The target is an HTH LytTR-type domain-containing protein from Paenibacillus.

Target sequence: MLSLTVTEDENGAGIQPVSVDDILFLQTNMKALVEVHTREGKYYTVGPLRFWESAFAQGGFQFVRLDRGVLANLEQIKCINTTLKFAYFDYPVTNRTKYCMMSDGRYKAIMEELPADIPRIETILD

Starting antibody Fv, with VH and VL each numbered sequentially: VH: QVQLVQSGAEVKKPGASVKVSCKGSGYNFAQSYIHWVRQAPGQRLEWIGEISPKQGETKYNQKFKGRVTLTVDISASTAYMELSSLRSEDTAVYYCARVNRWRYWSLRNAIWGQGTLVTVSS VL: DVVMTQSPLSLPVTPGEPASISCRSSQSVVTSFGFTRLNWYLQKPGQSPQLLIYGFRRLASGVPDRFSGSGSGTDFTLKISRVEAEDVGVYYCMQRLKSQFTFGQGTKVEIK

A model of the two together, with the target as the first chain:
């Protein structure tokens, strides 16, 4: 089991390991830190995302860039909003469901890699 | 517990058809991919195809084009593989294997049936 | 079709010694996202295949850490650091690029 060392807040409190398998996605923030999102909470580490992208690939994990600031665990995506191009990390989707936005180019490529029957939802635009 | 139970051994003549069943339990059958693989005596494992129970979508190895049909009965939690125009080289153990669609890319939770021997002889 | 070639095809071993199995693919088994779609299976005598390694190096649940995988692109290696009697059987590499599967010839590991 591989782990990533994270903190509980941006100031370094609560240093602890998080299993890479439990990571939903990594996301840069305005303070140049990397947020580490799991189902249990949000933690912090340092970047850049390109380092983590390469390291996870070398470790045999399937993390994918959804845009410049988001690196997502493909195995953890459970549902797609096809109108908004969101990747959800739980299904059924609720107001507490964690999600990421995808750029248009990444959306097309990701849809080719997902199972054909992954749950897909739409938002009807007026 | 997750289980796949396959139908029993079959003896067939050349030109006949065989239909092997694979009954699953202990998981949501509709949220799985079912693969079929065979192994002739002393030979490598050979992928036959896959079916998505929810969508009914199939993919087949070109080698079996036109001779294999994969189907499911969701209400019975059972997948079927039918192979027609049997030849002696189709003698093999046929396996079904289930992969959870939530872990489709990882394949780390694949569960295999016990295998079904199909013998094709004159 | 992607052809998977294993070496050696027969590997007699002494318990406690290391073992190494090579697998080469005729094409890259790496997706456009950099994911390596290469698995290793063990088929013990009289049993169905069981997954050992996925994603070229990730150990499947319950697989002891004496097993390891390595490689890149088209060349992959399975290692057993200290062979035990229960490790006998036929080892297969398998690739899955999109929805196609192809297996190597198998490597029969047996006790000398």
């Amino acid at each position: 089991m591989l782990s990533l060392t994270v903190t509980e807040d941006e100031n370094g409190a609560g240093i602890q390991p998080v299993s890479v398998d439990d990571i939903l996605f990594l996301q840069t923030n305005m303070k140049a830190l990397v947020e580490v999102h799991t189902r249990e909470g949000k933690y912090y580490t340092v970047g850049p995302l390109r380092f983590w992208e390469s390291a996870f690939a070398q470790g045999g994990f399937q993390f994918v860039r959804l845009d410049r600031g988001v690196l997502a665990n493909l195995e953890q995506i459970k549902c797609i909003n096809t109108t908004l191009k969101f990747a959800y990390f739980d299904y059924p989707v609720t107001n507490r469901t964690k999600y990421c936005m995808m750029s248009d180019g990444r959306y097309k490529a990701i849809m080719e890699e997902l199972p054909a029957d992954i749950p897909r939802i739409e938002t009807i635009l007026d | 517990q997750v289980q796949l139970v396959q139908s029993g051994a079959e003896v067939k003549k050349p030109g006949a058809s065989v239909k092997v069943s694979c009954k699953g339990s202990g998981y949501n059958f509709a949220q799985s991919y079912i693969h079929w693989v065979r192994q002739a005596p002393g030979q490598r494992l050979e992928w036959i195809g896959e079916i998505s129970p929810k969508q009914g979508e199939t993919k087949y190895n070109q080698k079996f084009k036109g001779r294999v049909t994969l189907t499911v009965d969701i209400s019975a939690s059972t997948a079927y593989m039918e192979l027609s125009s049997l030849r002696s080289e189709d003698t093999a153990v046929y396996y079904c294997a289930r992969v959870n669609r939530w872990r489709y890319w990882s394949l780390r939770n694949a569960i295999w049936g016990q295998g079904t021997l199909v013998t094709v002889s004159s | 079709d992607v052809v998977m070639t294993q070496s050696p095809l027969s590997l007699p071993v002494t318990p406690g010694e290391p073992a190494s199995i090579s697998c080469r693919s005729s094409q890259s088994v790496v997706t456009s996202f950099g994911f390596t779609r290469l698995n290793w299976y063990l088929q013990k005598p009289g049993q169905s295949p069981q997954l050992l390694i996925y994603g070229f190096r990730r150990l499947a649940s319950g697989v002891p850490d004496r097993f390891s995988g390595s490689g890149s692109g088209t060349d992959f290696t399975l290692k057993i650091s200290r062979v035990e009697a229960e490790d006998v059987g036929v080892y297969y590499c398998m690739q899955r690029l999109k929805s196609q599967f192809t297996f190597g010839q198998g490597t029969k590991v047996e006790i000398k």

None of these binders has been made or tested, and all structures and binding effects are predictions.

The first step combines VH K54R with VL R58E. The lysine, in CDR-H2, has no lasting contact with the target, whereas the arginine, in CDR-L2, forms a salt bridge with target D21 and lies against target G60 and F61. For this variant the predicted affinity declines, and the starting design is retained. No reliable model of the complex emerges, so the new contacts are unknown. Replacing the partner of an aspartate with another acid is the likely cause, although the VH substitution may contribute.

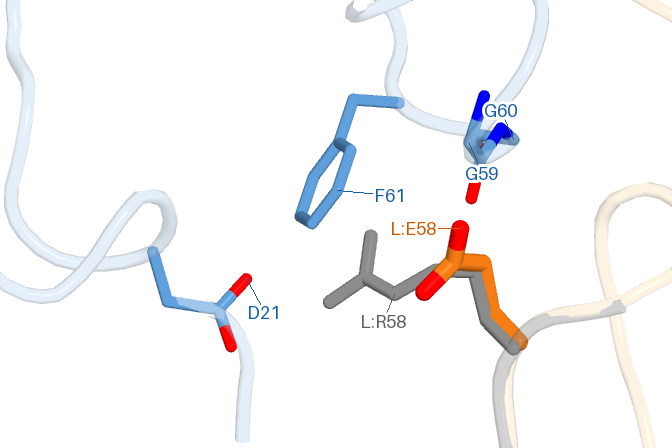
VL R58E, overlaid on the earlier design's pose near target D21, G60 and F61, with the old side chain gray, the new one orange and target residues blue. Only one of the repeated predictions is pictured each time, with dashes for its possible hydrogen bonds; the text follows the consensus of the predictions, so the two can differ.

The next step makes VH L107P in CDR-H3 and VL S32K in CDR-L1, where neither original residue consistently reaches the target. Engineered into the starting design, the pair tightens predicted binding and is carried forward. The proline also stays clear of the target, but the lysine forms a salt bridge with E112 on a target helix. This added charge pair plausibly explains the gain, though proline may also help by stiffening its loop.

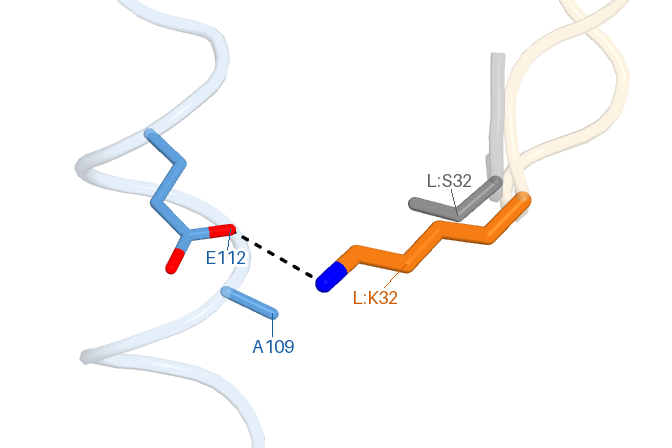
VL S32K beside target A109 and E112.

VL F33L and VL R57A follow. The phenylalanine rests against target V64, R106, A109, I110 and E113, while the arginine hydrogen-bonds to the backbone of target Q58 and touches G59. Should the binder carry both substitutions, its affinity is expected to rise, and they join the best design so far. Leucine keeps the phenylalanine's partners except target R106, and nearby VL T31 gains a hydrogen bond to target E113. Alanine only grazes target G59, and VL F56 loses touch with target Q58. Since CDR-L2 gives up contacts, a better fit of the smaller leucine against the helix seems the likelier source of the gain.

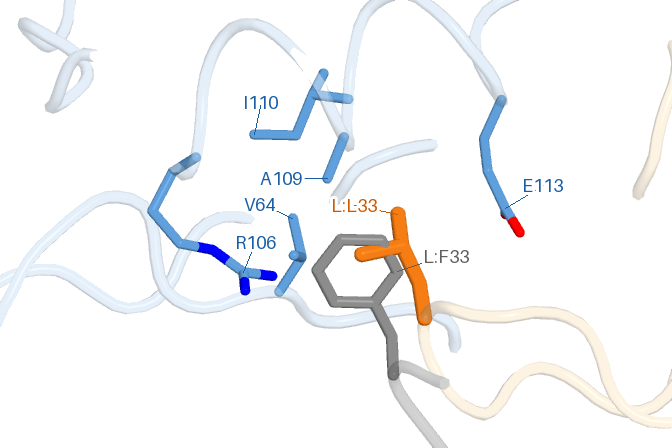
VL F33L among target V64, R106, A109, I110 and E113.

Another step pairs VL F35N with VL R37Y, both in CDR-L1. The phenylalanine contacts target Q62, F63 and L74, and the arginine makes a hydrogen bond to target Q62 and a salt bridge with E113. The variant is predicted to bind more weakly than the best design so far and is set aside. Both new side chains touch target Q62 and hydrogen-bond to E113, but neither offers that glutamate a positive charge. The lost salt bridge, the lost phenylalanine packing or both could be responsible.

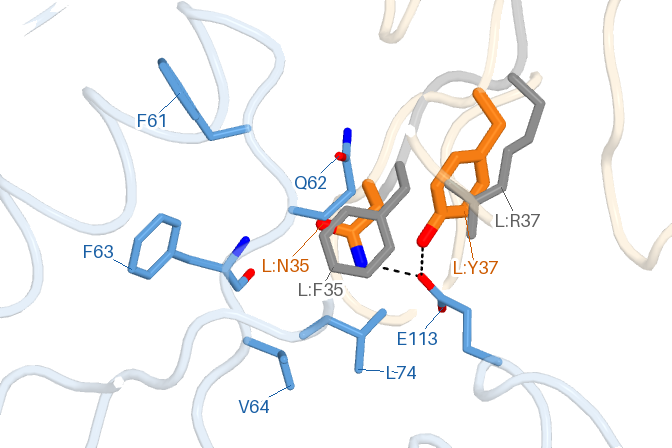
VL F35N and VL R37Y near target Q62, F63, L74 and E113.

VL F35N is then made alone, again removing the ring that meets target Q62, F63 and L74. It appears inconsequential for predicted binding and is not adopted. Asparagine stays against target Q62 and hydrogen-bonds to the backbone of F63, which may offset the lost packing. This tolerance points to VL R37Y, by itself or in combination, as the liability in the preceding step.

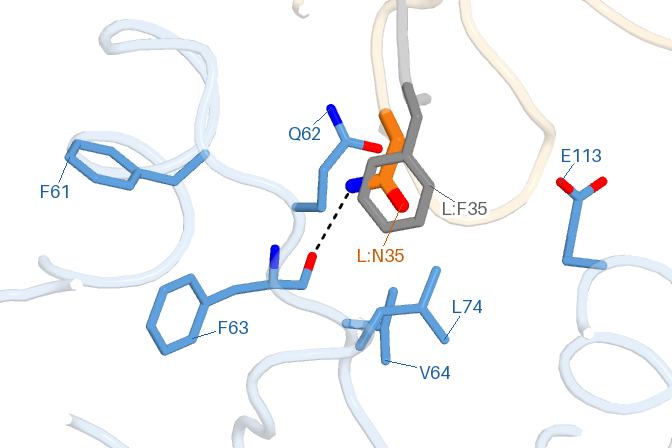
VL F35N near target Q62, F63, V64 and L74.

VH N100D and VH N109I replace two CDR-H3 asparagines that have no stable contact with the target. For this variant the computed affinity falls, and both asparagines stay. The new residues do not engage the target either, so direct contacts cannot explain the result. An altered loop shape is possible: although VH W105 gains contacts, VH Y33 and VH R101 lose interactions with target D117, and VH W102 leaves target K78.

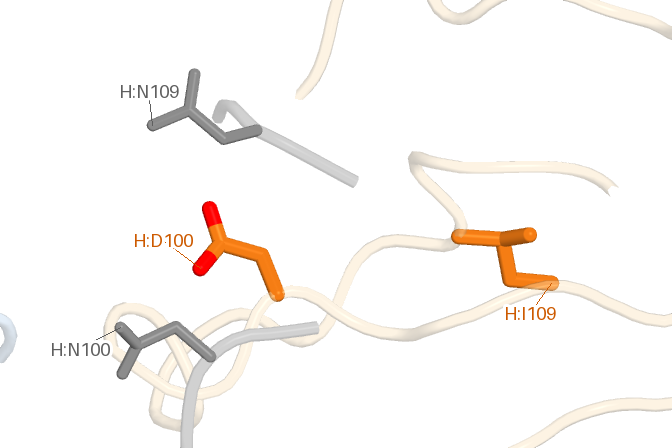
VH N100D and VH N109I, with no target residue near enough to be drawn.

The following step introduces two valines, VH W105V and VL L33V. The tryptophan hydrogen-bonds to the backbone of target E113 and leans on P115, and the leucine sits against target V64, A109, I110 and E113. Built into the best design so far, the pair greatly loosens modelled binding and is discarded. VH V105 merely brushes target E75, VL V33 no longer reaches target I110, and contacts with target D117 erode. Both valines are probably too short for their sites, but their shares of the loss cannot be separated.

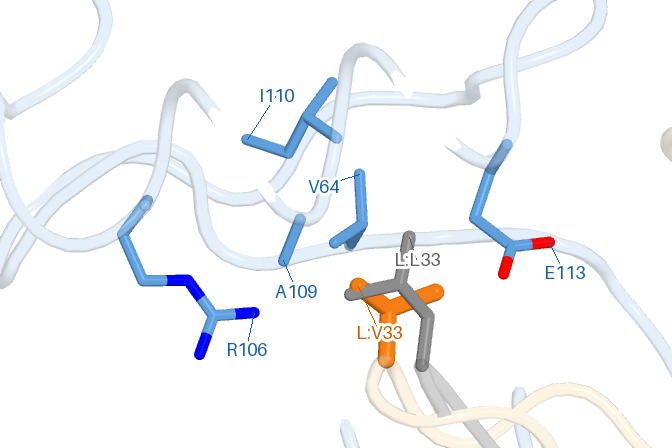
VL L33V facing target V64, A109, I110 and E113.

Next come VH Q55N and VH S106R. The glutamine lies against target D117, and the serine against target E75. With both substitutions, affinity is expected to fall, so neither is kept. Arginine adds a salt bridge to target E75, but the shorter asparagine loses hold of target D117, and VH Y33 and VH R101 also give up contacts there. The new charge pair apparently cannot make up for the weakened network around that aspartate, and the arginine's bulk may itself disturb CDR-H3.

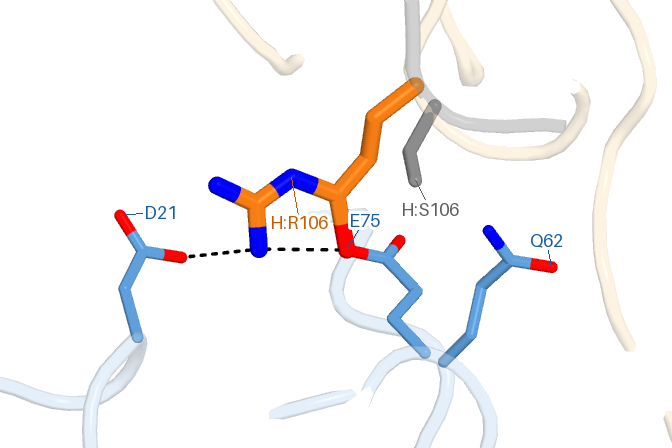
VH S106R near target D21, Q62 and E75.

VH Q31D changes a CDR-H1 glutamine that makes no persistent contact with the target. The variant is predicted to bind more strongly than the best design so far and takes its place. The aspartate has no direct partner either, although VH S52 gains a hydrogen bond to target D117. The benefit may arise through loop positioning or longer-range electrostatics, which the contacts do not settle.

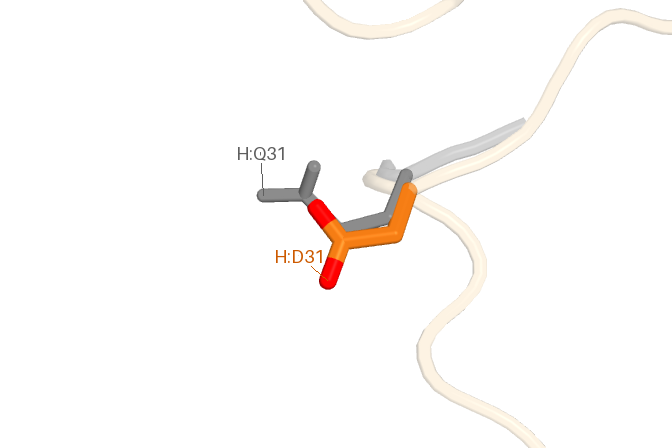
VH Q31D, with no target residue close enough to appear.

VL L33F is now combined with VL G55R. The leucine nestles against target V64, A109, I110 and E113, with its backbone hydrogen-bonded to E113, while the glycine just skims target G60. The pair appears highly detrimental to predicted binding and is dropped. The complex cannot be modelled with confidence, leaving no new contacts to interpret. One possibility is that arginine finds too little room where glycine approaches the target loop.

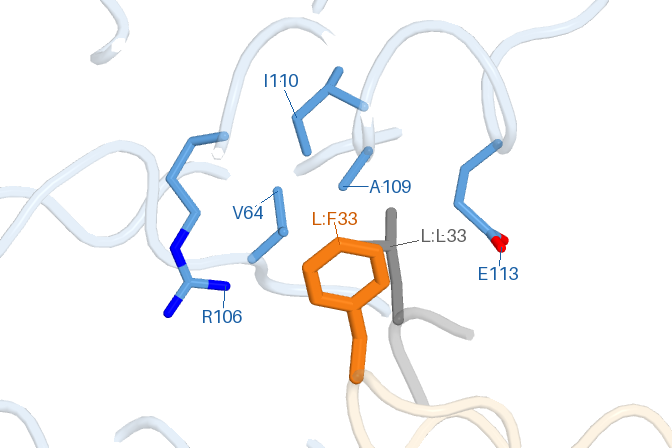
VL L33F with target V64, R106, A109, I110 and E113.

VH S106E replaces a serine that by now both touches and hydrogen-bonds to target E75. For this variant the modelled affinity declines, and serine remains. The glutamate puts its negative charge close to that of target E75, making repulsion a likely cause. Arginine here, alongside VH Q55N, brought no gain either, so a small, neutral hydrogen-bonding group may suit the site better than a long charged one.

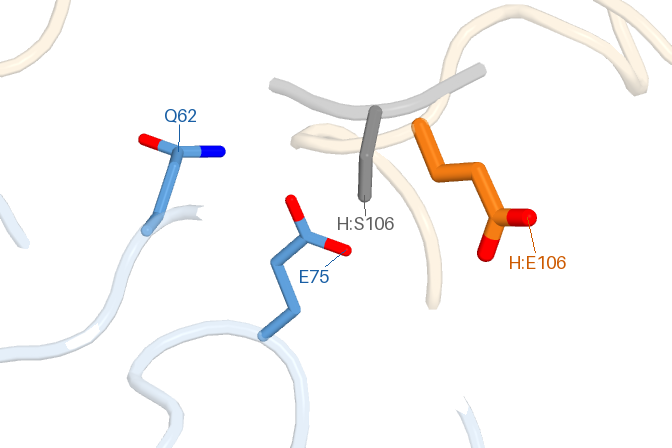
VH S106E beside target Q62 and E75.

A further step joins VH W102R to VL L33F. The tryptophan spreads across target K78, Y91, I118 and P119, and the leucine occupies the patch between target V64 and the helix bearing I110. Introduced into the best design so far, these substitutions sharply weaken computed binding and are not retained. The arginine makes only glancing contact with target P115 and D117, and VH Y33, S52 and Q55 lose interactions with that aspartate. Phenylalanine keeps the leucine's packing partners but lacks its backbone hydrogen bond. Removal of the broad tryptophan surface probably accounts for much of the damage.

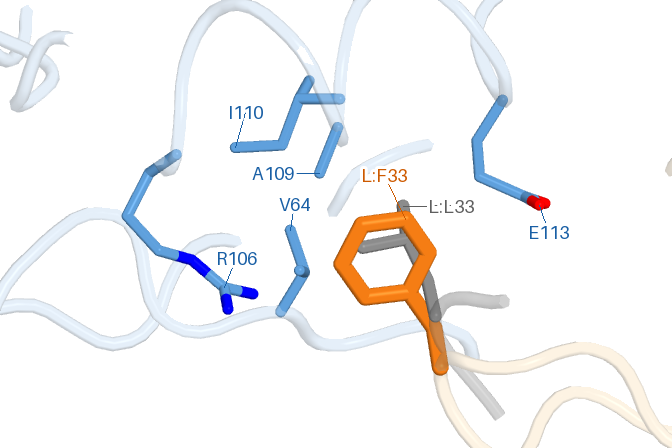
VL L33F beside target V64, A109, I110 and E113.

VL L33F is then examined alone, replacing the leucine that contacts target V64, A109, I110 and E113. Should the binder carry this reversion, its predicted affinity will fall, so leucine stays. The ring additionally reaches target R106, but the hydrogen bonds to target E113 from the backbone at this position and from VL T31 disappear. The bulkier residue seems to hold CDR-L1 in a less favorable position. The loss is smaller than when VL G55R or VH W102R accompanies it, suggesting that each carries its own cost.

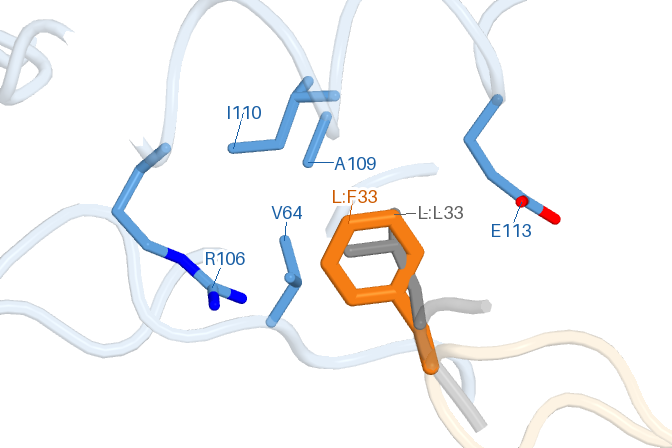
VL L33F among target V64, R106, A109, I110 and E113.

VH W105K is next paired with VL L33F. The tryptophan rests on target P115 and bonds to the backbone of E113, a residue that the leucine also contacts. The variant is expected to bind far more weakly than the best design so far and is set aside. Lysine scarcely reaches target Q62 and E113, while the phenylalanine behaves much as it does alone. The extra loss implicates VH W105K. As with valine, the replacement probably cannot supply the indole's combination of a flat surface and a well-placed hydrogen-bond donor.

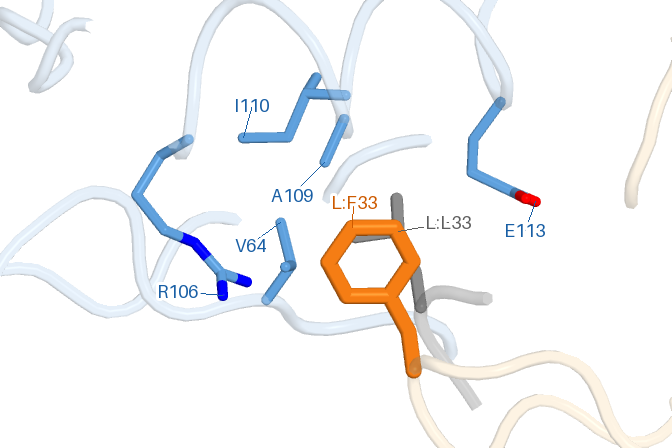
VL L33F near target V64, R106, A109, I110 and E113.

Another step makes VH W102Q and VL R37L. The tryptophan covers target K78, Y91, I118 and P119, and the arginine links to target Q62 and E113. The pair appears detrimental to modelled binding and is not adopted. Glutamine hydrogen-bonds to target K78 but gives up the broad packing, and leucine makes no sustained contact. Either loss could matter, in keeping with the earlier substitutions at both positions.

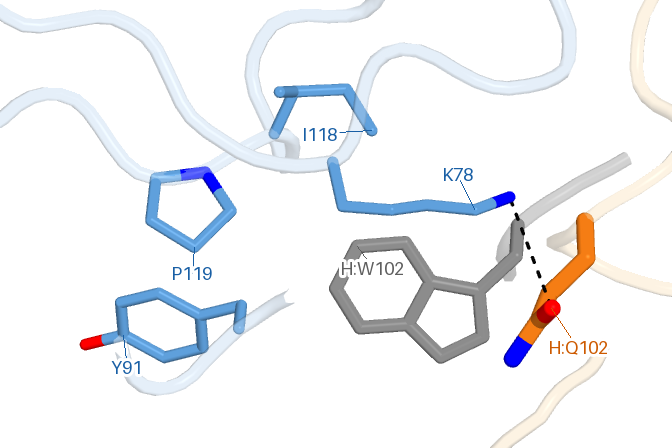
VH W102Q near target K78, Y91, I118 and P119.

The best design overall carries VH Q31D and L107P with VL S32K, F33L and R57A. It is predicted to bind far better than the starting design, and its interface is modelled with moderate confidence.

Final sequence: VH: QVQLVQSGAEVKKPGASVKVSCKGSGYNFADSYIHWVRQAPGQRLEWIGEISPKQGETKYNQKFKGRVTLTVDISASTAYMELSSLRSEDTAVYYCARVNRWRYWSPRNAIWGQGTLVTVSS VL: DVVMTQSPLSLPVTPGEPASISCRSSQSVVTKLGFTRLNWYLQKPGQSPQLLIYGFARLASGVPDRFSGSGSGTDFTLKISRVEAEDVGVYYCMQRLKSQFTFGQGTKVEIK

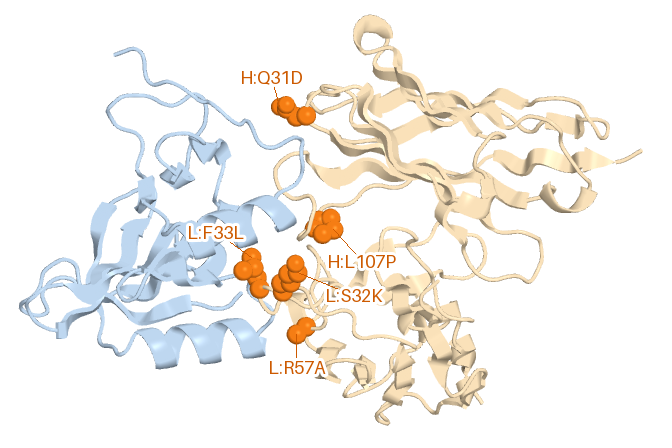
The whole final complex, with the target pale blue, the binder pale orange and side chains that differ from the start shown as orange spheres.

The predictions favor large aromatic side chains against the target loop running from P115 to P119, supplied by VH W102 and W105. In that loop, target D117 is best kept surrounded by VH Y33, the hydrogen-bonding VH S52 and Q55, and the positively charged VH R101. Against target V64 and the neighboring helix, a medium-sized aliphatic residue is preferred at VL 33: leucine outperforms phenylalanine, while valine, tried only in a pair, appears too short. VL 35 is more forgiving and accepts asparagine as well as phenylalanine.

The favored designs also meet the target's acids with positive charge, placing VL K32 at target E112, VL R37 at target E113, and VL R58 at target D21 and E75. Serine is preferred at VH 106, and aspartate helps at VH 31 without touching the target. The predictions argue against putting an acid beside a target acid, replacing either interface tryptophan in CDR-H3, or trading away the contacts around target D117. Less certainly, they also discourage a bulky residue at VL 55 and changing VH N100 and N109 together.